The target is a ribosomal protein eL8/eL30/eS12/Gadd45 domain-containing protein.

Target sequence: MDLTRQLKIAMGSGSMLFGQKQTVNACAKGDARLIILAANCPQTWIDDVHARHPDVAMHRVMLVNRELGIACAKPFSISTICILDAGSSELLTLRNNIE

Starting nanobody, numbered sequentially along the chain: QVQLVESGGGLVQPGGSLRLSCVASGFTFSSSRRSAMGWFRQAPGKEREGLSRISIAGPAYTSYSDSVKGRFTISRDNAKNTVYLQMNSLKPEDTAVYYCARKYLDSSTNRAADYWGQGTQVTVSS

Modelled complex:
């Protein structure tokens, strides 16, 4: 999977949120379909979300937060991406890799 | 096969209360891993919105959208394979079809999956 391409497809055809606070709010409502995590996303945040929302798939990638921001064509670093609707992208084929 | 059946909807006056139930079959709450039950609603001409969810693995963790926090309470009875939504202080804007959903990580694919009930109508009118 070309992650950068798939993120751009989802941004244009689906719906996603950036950042830890917006992600937690979406999880609380049950709207989160998948959480994509930068390689350097704080483990304590990941552990808390996993404990509170064990049903939500989480996928950590090899990109650090600055690189993930670039992949989304954003001028800021991104540590978390919450997928609400993958649109035409293949992002929801990503598997949970957080234990 | 998994089925979710909602009940308890109906017509109620503003300020009134209703208790919705969702009975699950085809899986057991007490033995489910990486799972939660949620309540959603959809009003005519609007997108479906999440209201509340409760984890069914281990200790119960509950959460609410801001639109219903303080008025709605989610709970579960694992022995009955049932989740509830107690709705108090109902308003006309709460009029919608209410859906129960199971959200979980599928152990065979390790991907998020869901099942949805058929819905139950709640109408709040004076």
């Amino acid at each position: 999977m070309d992650l950068t391409r798939q993120l751009k497809i989802a941004m244009g055809s689906g719906s996603m949120l950036f950042g830890q606070k917006q992600t937690v709010n979406a999880c609380a409502k049950g709207d989160a379909r998948l959480i994509i995590l930068a390689a350097n996303c704080p483990q304590t945040w990941i552990d808390d979300v996993h404990a509170r929302h064990p049903d939500v798939a989480m996928h950590r990638v090899m990109l650090v937060n600055r690189e993930l921001g670039i992949a989304c064509a954003k001028p800021f670093s991104i540590s978390t991406i919450c997928i609400l609707d993958a649109g035409s992208s293949e992002l929801l084929t990503l598997r949970n890799n957080i234990e | 096969q998994v089925q979710l059946v909602e009940s308890g909807g109906g017509l109620v006056q503003p300020g009134g209360s209703l208790r919705l139930s969702c009975v699950a079959s085809g899986f057991t709450f007490s033995s489910s891993r990486r799972s939660a039950m949620g309540w959603f609603r959809q009003a005519p001409g609007k997108e479906r919105e999440g209201l509340s969810r409760i984890s069914i693995a281990g200790p119960a963790y509950t959460s609410y959208s801001d639109s219903v926090k303080g008025r709605f309470t989610i709970s579960r009875d694992n022995a009955k394979n049932t989740v509830y939504l107690q709705m108090n202080s109902l308003k006309p804007e709460d009029t919608a079809v209410y859906y129960c959903a199971r959200k979980y990580l599928d152990s065979s694919t390790n991907r998020a999956a869901d099942y949805w009930g058929q819905g139950t109508q709640v109408t709040v009118s004076s």

All structures and binding effects here are computed, so they are plausible estimates rather than measurements.

## Mutant 1

Two edits come together: serine 55 to valine in CDR2 and tyrosine 104 to phenylalanine in CDR3. The serine rests against target Pro54, while the tyrosine only grazes target Asp55. Predicted binding is stronger, and this mutant becomes the parent sequence. Both contacts persist, although binder Arg34 loses a hydrogen bond to target His50. Valine may suit the nonpolar proline ring better, but neither edit can be credited alone.

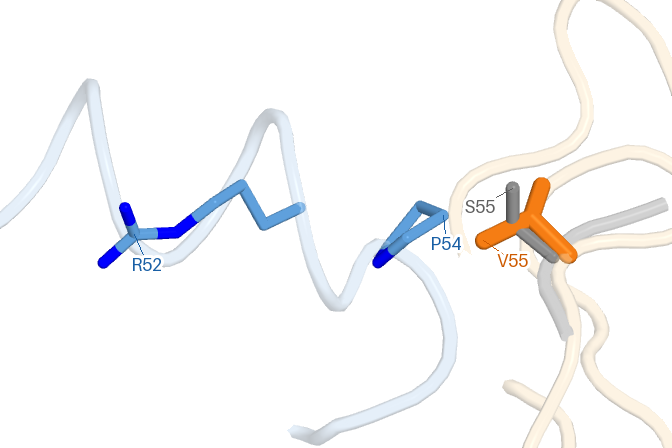
Serine 55 (gray) to valine (orange), with target Arg52 and Pro54 in blue. Dashes in these pictures mark polar contacts in a single prediction; the description keeps to bonds found in a majority of the models.

## Mutant 2

The CDR2 edit tyrosine 61 to glutamate replaces a residue that lies against target Arg52 and hydrogen-bonds to it. Predicted binding is far weaker, and no reliable pose emerges. An opposite charge apparently cannot substitute for the broad aromatic surface.

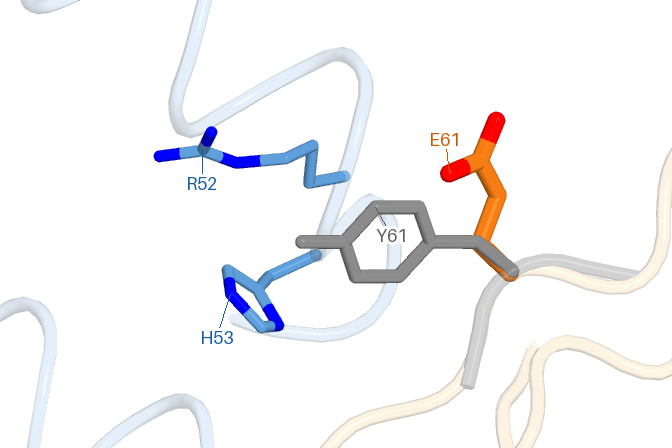
Tyrosine 61 to glutamate, overlaid on the parent pose beside target Arg52 and His53.

## Mutant 3

Changing phenylalanine 104 to asparagine alters a residue that only brushes target Asp55. The result is much weaker predicted binding. Asparagine makes no lasting contact, the pose shifts, and packing against target Ala28 and Lys29 is lost elsewhere. An aromatic ring here may support the shape of CDR3.

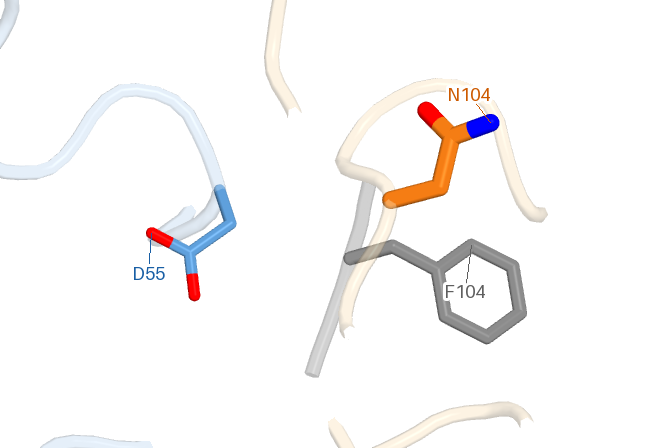
Phenylalanine 104 to asparagine, with target Asp55.

## Mutant 4

The edit is arginine 53 to alanine in CDR2. On the target, this arginine contacts Ala28 and His53, hydrogen-bonds to His53 and the Arg52 backbone, and forms a salt bridge with Asp55. Predicted binding weakens sharply. The binder cannot be placed with confidence, probably because a methyl group cannot sustain that network.

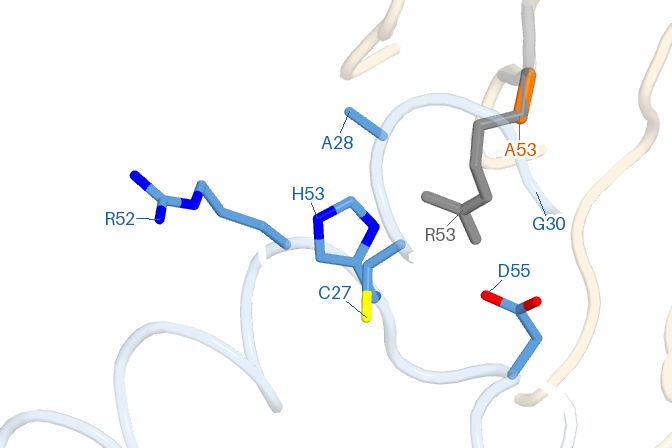
Arginine 53 to alanine, overlaid on the parent pose near target Ala28, His53 and Asp55.

## Mutant 5

In CDR1, arginine 34 to glutamate reverses the charge of a residue that touches target Pro54 and hydrogen-bonds to its backbone. Binding is predicted to be weaker. Glutamate keeps the packing but loses the bond, presumably because it cannot donate a hydrogen to a backbone carbonyl.

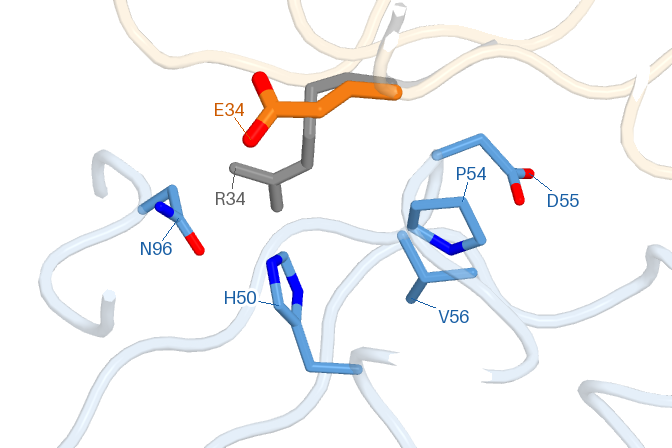
Arginine 34 to glutamate, with target His50, Pro54 and Asp55.

## Mutant 6

Serine 35 to glycine removes a CDR1 side chain at the fringe of target Asp55. Predicted binding is essentially unchanged, and the parent sequence stays. Glycine's contact is equally marginal, suggesting that the hydroxyl contributes little.

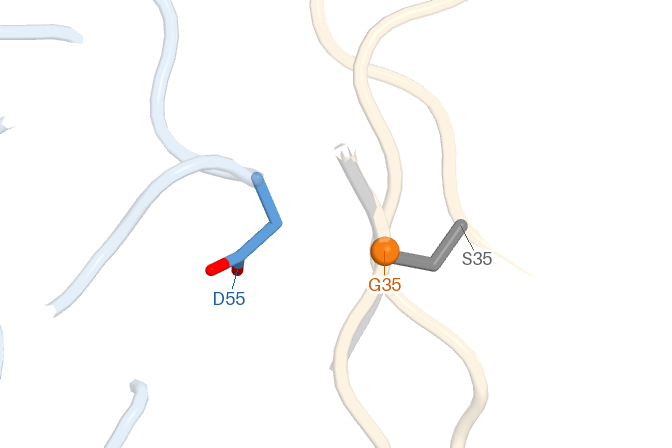
Serine 35 to glycine, beside target Asp55.

## Mutant 7

Tyrosine 61 to leucine is paired with alanine 112 to leucine in CDR3. The tyrosine packs and hydrogen-bonds with target Arg52, while the alanine scarcely reaches target Arg33 and Ala57. Together they give weaker predicted binding. Leu61 meets target Ala51 and Arg52 without the hydrogen bond, Leu112 meets target Arg33 and Asp55, and other contacts rearrange. Losing the tyrosine may outweigh the added packing, but either edit could be responsible.

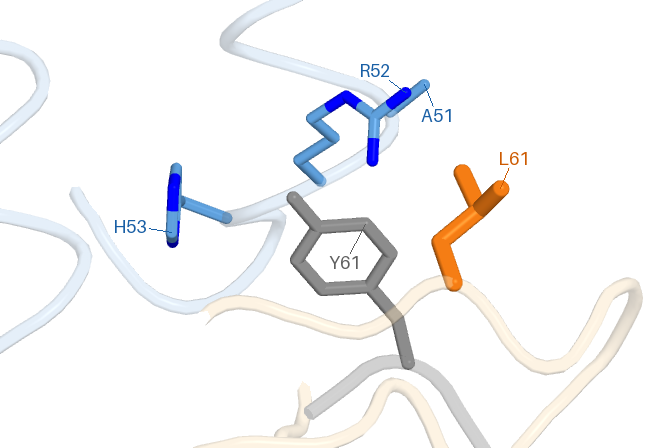
Tyrosine 61 to leucine, with target Ala51, Arg52 and His53.

## Mutant 8

Leucine 105 to serine shortens a CDR3 side chain seated against target Ala57 and Asn96. Predicted binding becomes far weaker. Serine instead touches target Asp55 and forms a backbone hydrogen bond with it, which seemingly cannot repay the lost hydrophobic packing.

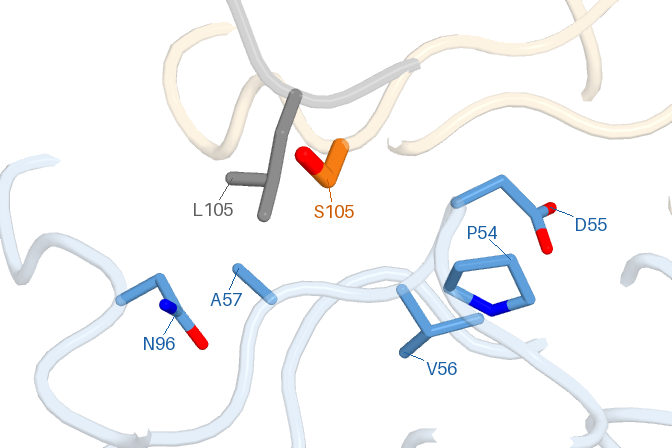
Leucine 105 to serine, with target Asp55, Ala57 and Asn96.

## Mutant 9

Arginine 53 to aspartate puts an acid in place of the residue bonded to target Arg52, His53 and Asp55. Much weaker predicted binding follows, with no dependable pose. Aspartate is probably too short for these contacts and may be repelled by target Asp55.

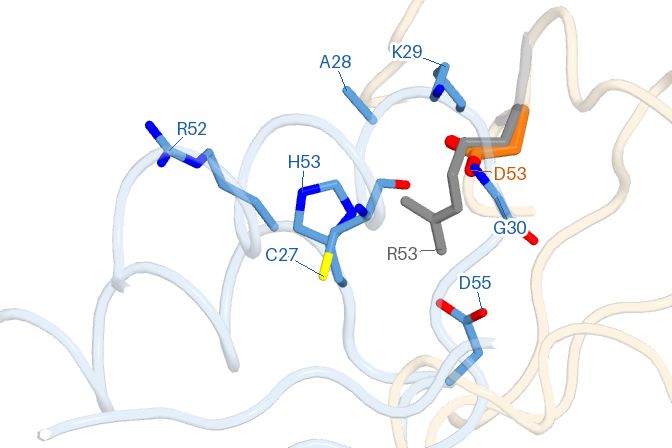
Arginine 53 to aspartate, overlaid on the parent pose near target Arg52, His53 and Asp55.

## Mutant 10

This mutant combines serine 35 to lysine with leucine 105 to threonine. The serine skims target Asp55, and the leucine lies against target Ala57 and Asn96. Predicted binding is far weaker, and the pose is too uncertain to assign contacts. Lost nonpolar bulk at position 105 would fit mutant 8, although the lysine may also interfere.

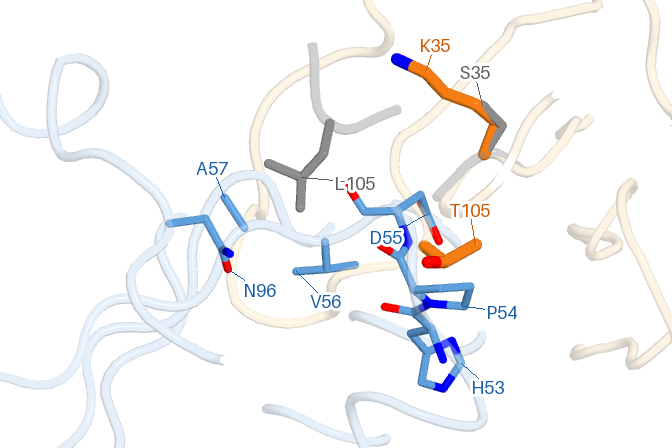
Leucine 105 to threonine and serine 35 to lysine, overlaid on the parent pose near target Asp55, Ala57 and Asn96.

## Mutant 11

Aspartate 114 to glutamate lengthens a CDR3 side chain in faint contact with target Arg33. Binding is predicted to be stronger, so the edit joins the parent sequence. Glutamate forms a salt bridge with that arginine, and binder Lys103 gains a hydrogen bond to the target's Gly30 backbone. The extra methylene likely brings the charge within reach.

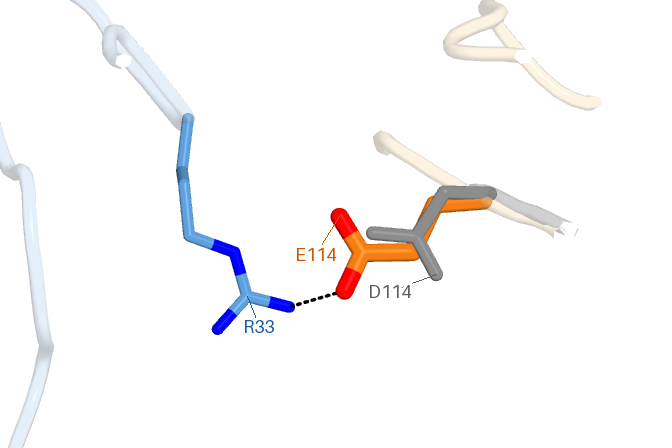
Aspartate 114 to glutamate, beside target Arg33.

## Mutant 12

The binder's alanine 57, a CDR2 residue without persistent target contact, changes to glycine. Predicted binding weakens. Glycine also stays clear of the target, but contacts shift elsewhere: some form, while hydrogen bonds to target Pro54 and Asp31 disappear. No direct contact explains the result, though a more flexible loop might.

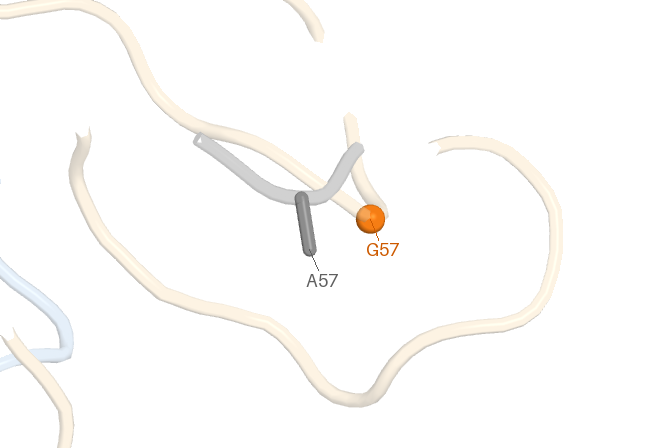
Alanine 57 to glycine, with no target residue near enough to draw.

## Mutant 13

Arginine 53 to asparagine substitutes a neutral amide for the partner of target His53 and Asp55. The mutant has far weaker predicted binding. Asparagine hydrogen-bonds to the backbone of target Cys27 and Ala28 instead. Taken with alanine and aspartate, this suggests that the site needs arginine's reach and positive charge.

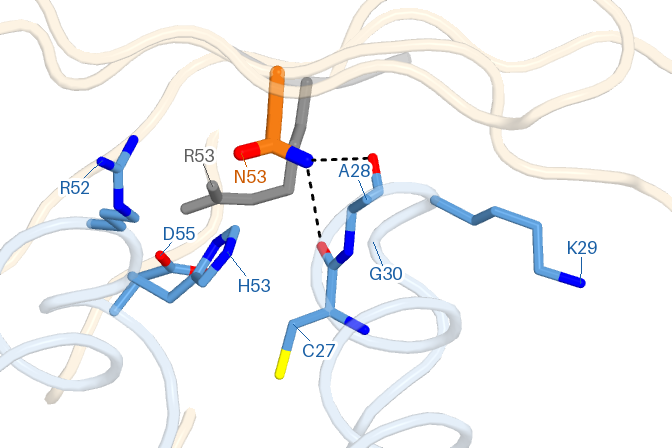
Arginine 53 to asparagine, with target Cys27, Ala28, His53 and Asp55.

## Mutant 14

Leucine 105 to isoleucine moves the branch point of the side chain touching target Ala57 and Asn96. Predicted binding strengthens, and the edit is carried forward. Isoleucine keeps those contacts and adds target Asp55 and Val56. Nearby, binder Glu114 now packs against target Arg33, while binder Lys103 loses its hydrogen bond and sits close to that like charge. Isoleucine's shape probably fits this patch more fully while preserving its nonpolar cover.

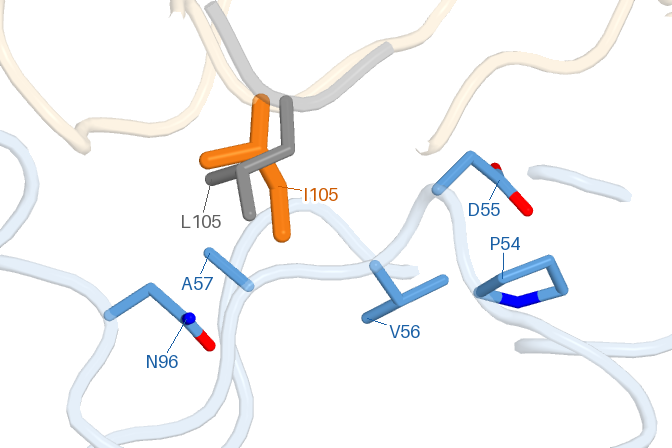
Leucine 105 to isoleucine, with target Asp55, Val56, Ala57 and Asn96.

## Mutant 15

Lysine 103 to arginine exchanges one positive CDR3 residue for another beside target Arg33. Predicted binding stays about level, and the edit is not kept. Arginine hydrogen-bonds to the target's Gly30 backbone and packs against its Arg33, while binder Glu114 loses its packing there. These changes may cancel, and the like charges remain close.

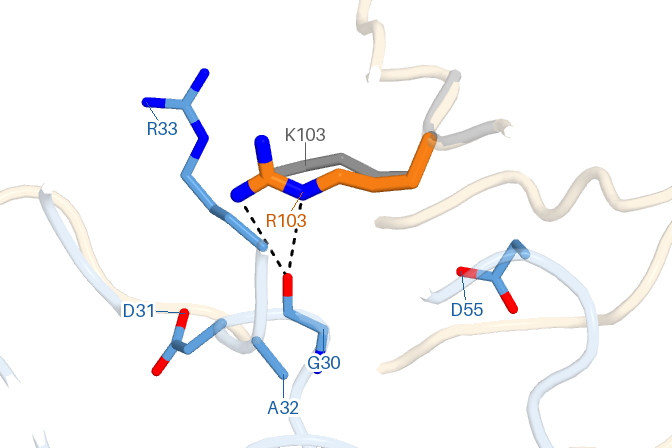
Lysine 103 to arginine, with target Gly30 and Arg33.

## Mutant 16

Alanine 36 to serine adds a hydroxyl to a CDR1 residue resting on target Asp55. There is no appreciable change in predicted binding, so the parent sequence stands. Serine keeps the packing and adds a hydrogen bond to the aspartate, perhaps gaining only what it costs to displace water.

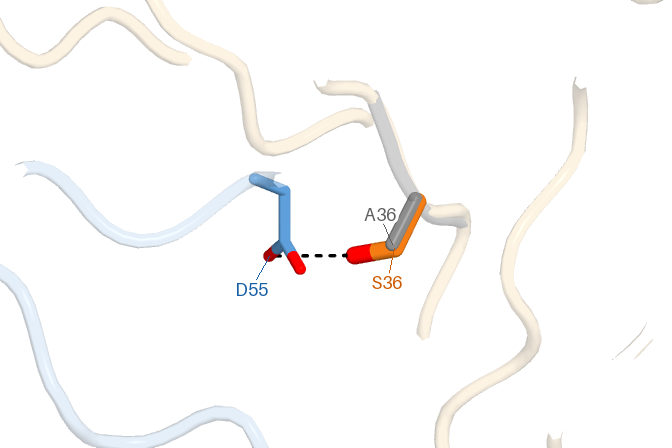
Alanine 36 to serine, beside target Asp55.

## The resulting design

The best design is mutant 14, which carries serine 55 to valine, tyrosine 104 to phenylalanine, leucine 105 to isoleucine and aspartate 114 to glutamate. Its predicted binding is far stronger than that of the starting nanobody, and its interface is modelled with confidence.

Final sequence: QVQLVESGGGLVQPGGSLRLSCVASGFTFSSSRRSAMGWFRQAPGKEREGLSRIVIAGPAYTSYSDSVKGRFTISRDNAKNTVYLQMNSLKPEDTAVYYCARKFIDSSTNRAAEYWGQGTQVTVSS

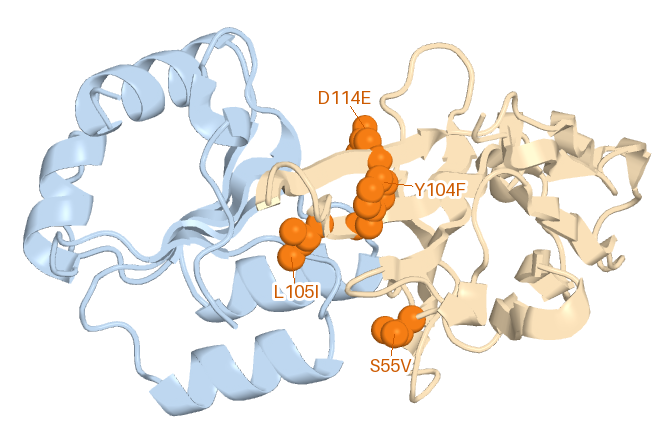
The final complex, with the target pale blue, the binder pale orange and the altered side chains as orange spheres.

The predictions favor a binder that surrounds the target's loop from His53 to Ala57. They call for arginine at binder position 53 to engage target His53 and Asp55, and a bulky aliphatic residue at 105, preferably isoleucine, against target Ala57 and Asn96. They also favor tyrosine at 61 against target Arg52, arginine at 34 for the target's Pro54 backbone, and glutamate at 114 to reach target Arg33. Phenylalanine at 104 appears to matter indirectly, and its advantage over tyrosine is seen only together with valine at 55. Framework contacts with target Ala28 to Asp31, and those of binder Asn110 and Arg111 near the target's C-terminus, complete the interface but remain untested.

The predictions disfavor shorter side chains at binder position 53, acids at 34, 53 or 61, small polar residues at 104 or 105, and glycine at 57. Added hydrogen bonds at 36 or 103 bring no clear predicted benefit, whereas conservative adjustments of shape at 105 and reach at 114 do.